Scientist: How does a minibinder grip a site that mixes an exposed strand edge, aromatic helix residues and scattered charges? The target is an AMP-binding protein from an unclassified Bradyrhizobium.

Target: MSEKHNPYDVGLDKCPANFLPLTPLSFLSRTAAVYPDLTSTIYGDRSFTWAQVHERCKRFASYLRWHGVGAGDTVAAMLPNVPAMNELHFSVPMVGAALNALNVRLDPPSIAFQLDHGGAKIILVDPEFAGVITDALAQMTGPKPFVIDVDDAAFKGGKRIGEI

Starting binder: GELRVKARLLDKDGDRSRYELVISEDDDYLVFTFTFKNGKLVHAQYLPDEDPEDFLKSDDPESSDPKEAMAKAIGLE

A model of the two together, with the target as the first chain:
Amino acid sequence: MSEKHNPYDVGLDKCPANFLPLTPLSFLSRTAAVYPDLTSTIYGDRSFTWAQVHERCKRFASYLRWHGVGAGDTVAAMLPNVPAMNELHFSVPMVGAALNALNVRLDPPSIAFQLDHGGAKIILVDPEFAGVITDALAQMTGPKPFVIDVDDAAFKGGKRIGEI
Amino acid sequence: GELRVKARLLDKDGDRSRYELVISEDDDYLVFTFTFKNGKLVHAQYLPDEDPEDFLKSDDPESSDPKEAMAKAIGLE
């Protein structure tokens, strides 16, 4: 049993507590508790405080749980630098899952291999990458992930996968 | 905190239907569009920039679960 208190050790093997909180989850919860009103994210005309980001991440984690995502599962994402991309780094670990943030320069065979090999249950896709992801999904041999198109106000000429 | 889910039917065509869902707590929310085909959820759109203020203030049914919210939206409750 760990001799230190670790609030994130519930349901895990007995490990020593981190004496520095290096996980994304401990950073988010501590920063939101200490600096709830400090601006965390700016996107277009909108800004979000750390308290708001924390709440948004918890809500998306609840959605992931509802969708059946948990420990041992993988969530993939092919997104540019939008708030959803950053927030996934918190939301996915909150449910015990792993995030595969796909390199946006990958080609369809490479994406298909990673989705097959990693066993992604969900993929979040920006409209910019709908074409390359559609091609990749057609090349997969295993179970396909559930697709979530992420709406992007800067959308310029891509198609959403759900519109095909 | 209490998780609140509101849903409304956007359209239905044969075995395909689409819903708007807002998952909220206090002032913060996530907006999704869900697509069903043959009773199965086959696709979602996440709308991080959508402001659902009017929907949040409506009398549309609420639930703590997205499945129940969608059922209430079409009168299955």

Colleague: Binder Ala44 and Tyr46 pair backbones with that edge, while binder Leu30, Phe32 and Phe34 cover the helix. All structures and binding effects here are computed, so they are plausible estimates rather than measurements.

Scientist: Taking substituted residues as the binder's and their partners as the target's, what does Y29F/L41Y/Q45R do?

Colleague: Tyr29 grazes Arg56 and Arg59, Leu41 rests on Trp66 and Phe146, and Gln45 on Asp149 and Arg160. The variant is predicted to stabilize the complex greatly and becomes the best design so far. Tyr41 adds His67 packing and a hydrogen bond to Tyr63. Arg45 forms salt bridges with Asp151 and Glu163, despite nearby Arg160. Both plausibly help, though neither is isolated.

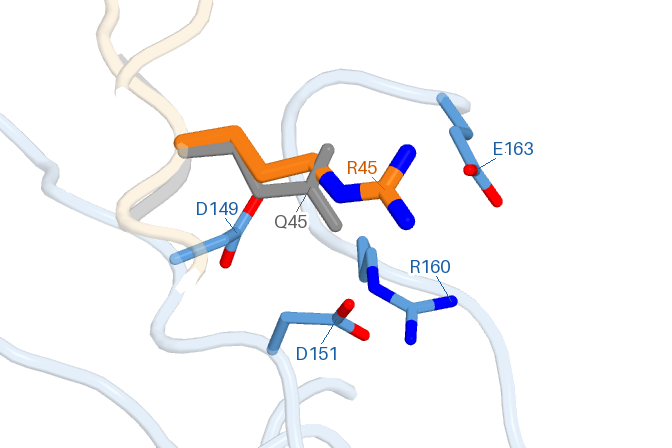
Q45R, old side chain gray and new orange, with target Asp149, Asp151, Arg160 and Glu163 in blue. Only one of the repeated predictions is pictured each time, with dashes for its possible hydrogen bonds; the discussion ignores those that don't recur across predictions.

Scientist: Building on that, H43Y?

Colleague: His43 hydrogen-bonds to Asp149 and the Gly162 backbone. Tyrosine is predicted to destabilize the complex severely. It keeps the first bond but loses the second, suggesting that histidine's compact ring, with two nitrogens, bridges them better.

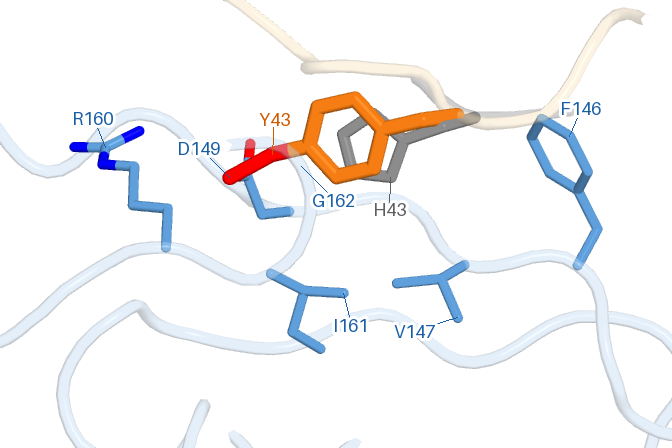
H43Y beside target Val147, Asp149, Ile161 and Gly162.

Scientist: What about L3K/P48N/P66M?

Colleague: Leu3 brushes Arg59 and Ser62, Pro48 lies against Val150 and Asp151, and Pro66 against Trp66. The prediction is a less stable complex. Asn48 gains a hydrogen bond to Arg56, but both prolines' packing disappears and Lys3 approaches the similarly charged Arg59; either could hurt.

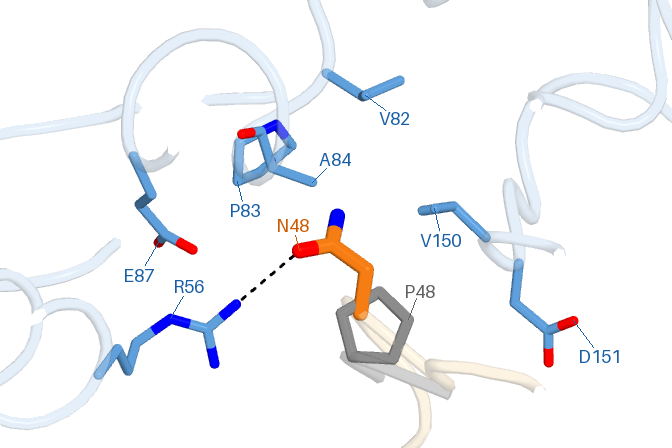
P48N with target Arg56, Val150 and Asp151.

Scientist: And V42Y/D49K?

Colleague: Val42 skims Phe146, and Asp49 forms a salt bridge with Arg46. This pair is predicted to destabilize the complex strongly. Tyr42 adds little, while Lys49 meets target Tyr43 and Asp152. Its new salt bridge may be a poor replacement for the old.

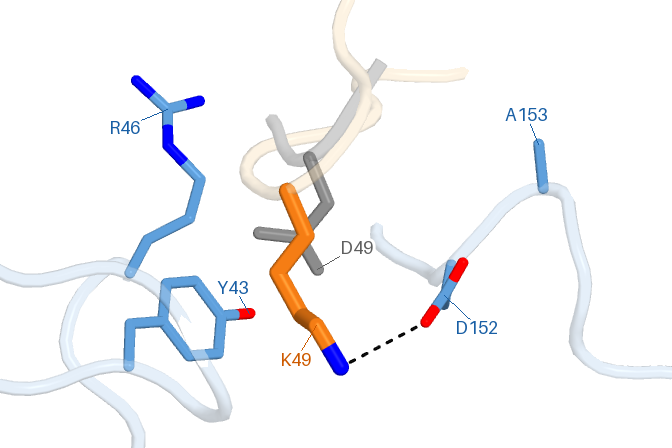
D49K with target Tyr43, Arg46 and Asp152.

Scientist: How does I23V/K67R fare?

Colleague: Ile23 lightly touches Arg59 and Tyr63, as Lys67 does Trp66. Destabilization is predicted. Val23 settles against Arg59 and Arg67 stays peripheral, so the contacts offer no clear explanation.

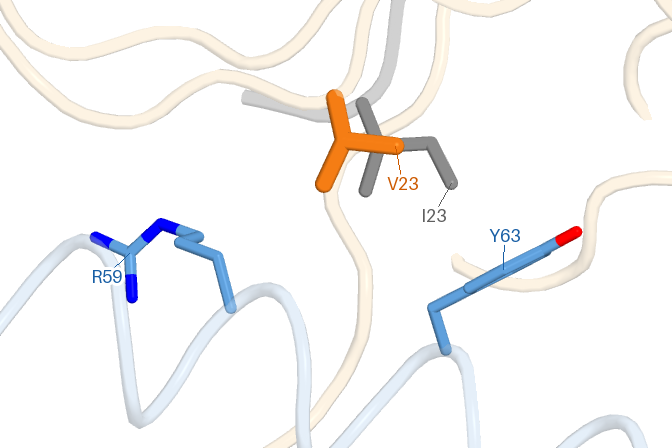
I23V near target Arg59 and Tyr63.

Scientist: What happens with F29H?

Colleague: Phe29 only grazes Arg59. Predicted stability is essentially unchanged, and phenylalanine stays. Histidine makes the same glancing contact, so this side chain probably contributes little.

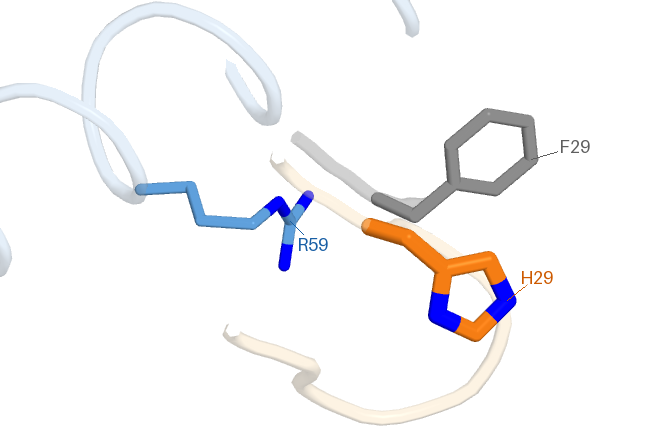
F29H beside target Arg59.

Scientist: And Y41L/D49N?

Colleague: Tyr41 bonds to Tyr63 and contacts Trp66, His67 and Phe146; Asp49 pairs with Arg46. The variant is predicted to destabilize the complex greatly. Leu41 loses Tyr63 and His67, and Asn49 has a backbone hydrogen bond to Arg46 but no salt bridge. Either loss could be responsible.

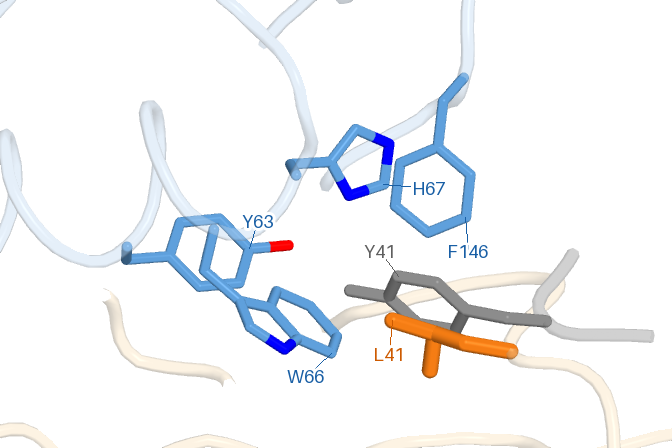
Y41L with target Tyr63, Trp66, His67 and Phe146.

Scientist: What about Y41W alone?

Colleague: It replaces the same tyrosine, lodged among those four target rings, and is predicted to destabilize the complex. Tryptophan merely brushes Phe146. Tyrosine's shape and hydroxyl seem to matter more than aromatic bulk.

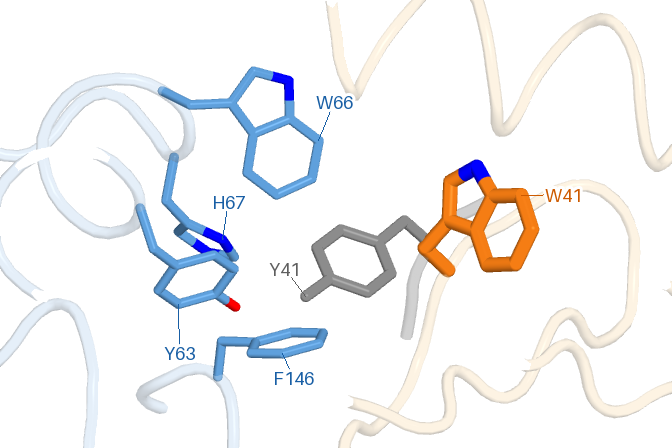
Y41W with target Tyr63, Trp66, His67 and Phe146.

Scientist: What does D28H/A44R do?

Colleague: Asp28 forms a salt bridge with Arg59, near Glu55. Ala44 nestles against Phe146 and Ile148, its backbone bonded to Val147 and Asp149. A large destabilization is predicted, and the binder cannot be placed reliably. Arginine may be too bulky for the paired strands, but there are no dependable contacts to check.

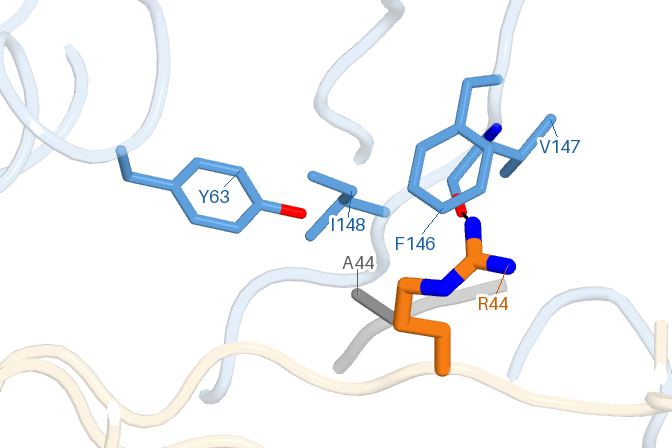
A44R with target Phe146, Val147 and Ile148.

Scientist: And F29W/A44W/R45S?

Colleague: Phe29 skims Arg59, Ala44 sits at the strand pairing, and Arg45 bridges Asp151 and Glu163. These substitutions are predicted to destabilize the complex severely, leaving its arrangement uncertain. Crowding at position 44 and lost charge pairing are both plausible causes.

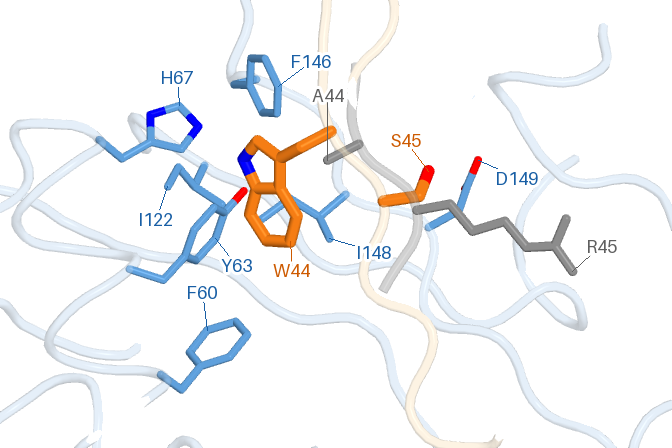
A44W/R45S, overlaid on the earlier design's pose, with target Phe146, Ile148 and Asp149.

Scientist: How about D28H/Y46M?

Colleague: Asp28 pairs with Arg59, while Tyr46 lies on Phe60 and Val150. The complex is predicted to lose stability. Met46 retains those partners and the backbone bonds; His28 still touches Arg59, without a salt bridge. The missing charge or missing tyrosine ring could explain it. Since D28H allows a defined interface here, suspicion for the earlier collapse falls more on A44R.

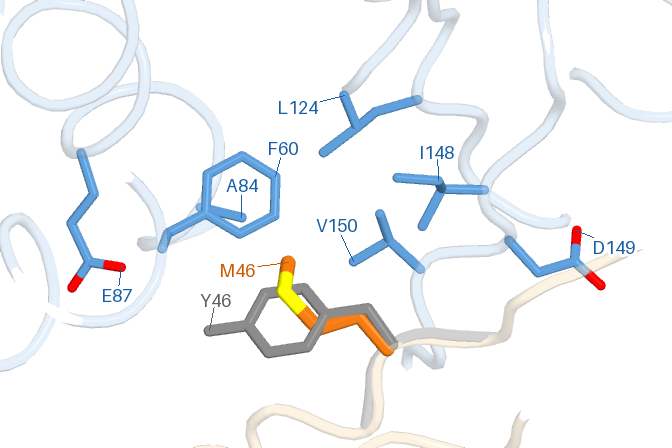
Y46M with target Phe60, Asp149 and Val150.

Scientist: And H43L?

Colleague: His43 touches Val147 while linking Asp149 and Gly162. Leucine is predicted to destabilize the complex sharply, and no trustworthy placement emerges. Its side chain cannot hydrogen-bond, which, together with H43Y, suggests both links matter.

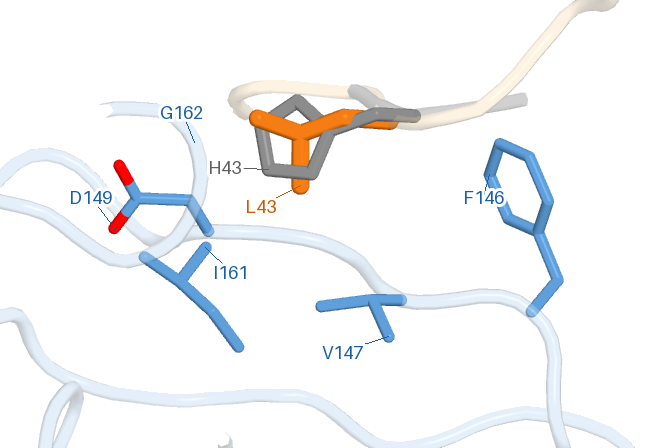
H43L with target Val147, Asp149 and Gly162.

Scientist: What about S24Y/F34H?

Colleague: Ser24 grazes Arg59, and Phe34 leans on Tyr63 and Trp66. The pair is predicted to stabilize the complex and is carried forward. Tyr24 remains marginal, whereas His34 both packs against and hydrogen-bonds to Tyr63. Binder Tyr46 also gains a bond to Arg56. These polar contacts may explain the gain, though neither substitution is tested alone.

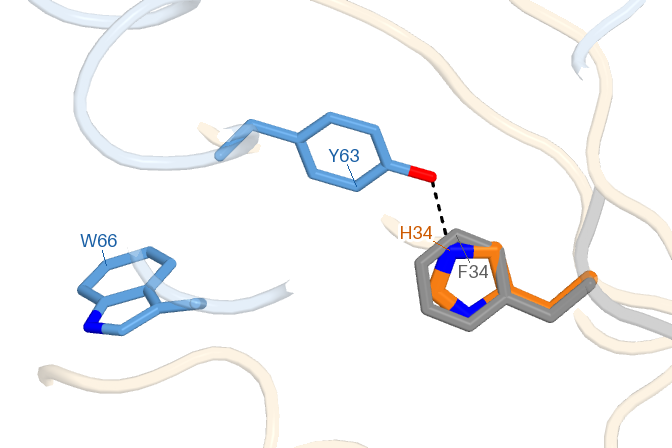
F34H beside target Tyr63 and Trp66.

Scientist: What does D60V do?

Colleague: Asp60 lies in a loop without lasting target contact. Valine is predicted to stabilize the complex and joins the best design so far. It makes no persistent contact either, so the interface does not explain this.

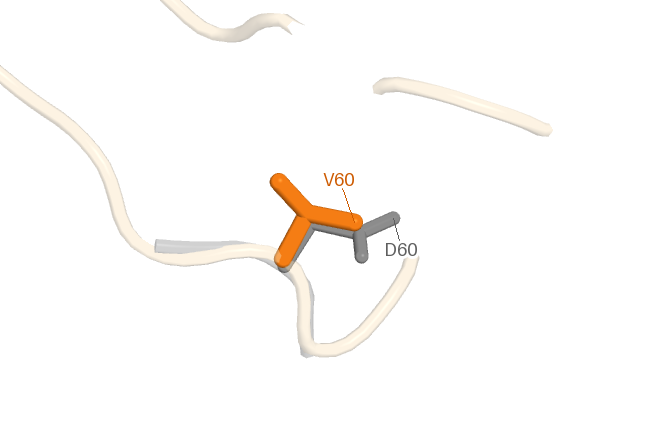
D60V, with no target residue close enough to draw.

Scientist: And L3R/K67R?

Colleague: Leu3 now rests on Ser62, and Lys67 skims Trp66. This variant is predicted to destabilize the complex. Arg3 hydrogen-bonds to Ser62, but backbone bonds from binder Phe29 to Arg56 and binder Pro48 to Arg46 vanish, perhaps outweighing that. Both variants containing K67R lose ground, though it is never isolated.

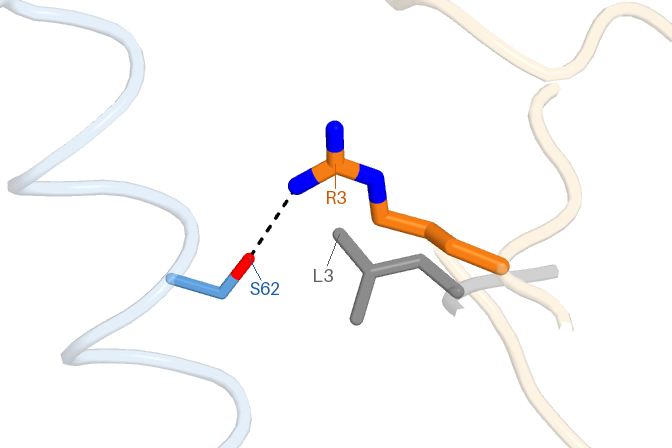
L3R beside target Ser62.

Scientist: Which design is best overall?

Colleague: The one carrying S24Y/Y29F/F34H/L41Y/Q45R/D60V, predicted to form a far more stable complex than the start, with a confidently modelled interface: GELRVKARLLDKDGDRSRYELVIYEDDDFLVFTHTFKNGKYVHARYLPDEDPEDFLKSDVPESSDPKEAMAKAIGLE

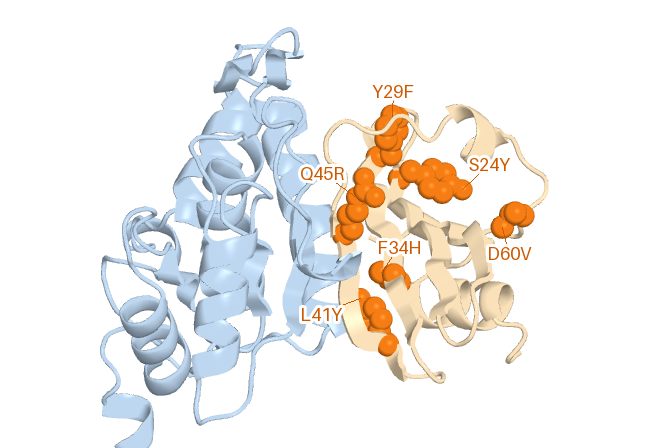
The whole final complex, target pale blue and binder pale orange, with side chains that differ from the start as orange spheres.

Scientist: So what does this target want?

Colleague: The predictions favor a binder strand paired with target Val147, Asp149 and Asp151. Along it, they favor tyrosine at 41 for the aromatic cluster, histidine at 43 for two hydrogen bonds, and probably small alanine at 44, arginine at 45 toward Asp151, and tyrosine at 46 over Phe60.

Against the target helix, the favored design keeps hydrophobic Leu30 and Phe32, with a hydrogen-bonding ring at 34. Its Pro48 and Pro66 supply packing, and its acidic Asp49 meets target Arg46. The predictions argue against replacing binder His43 or Tyr41 and, less directly, against bulk at 44, positive charge at 3 or losing the acid at 49.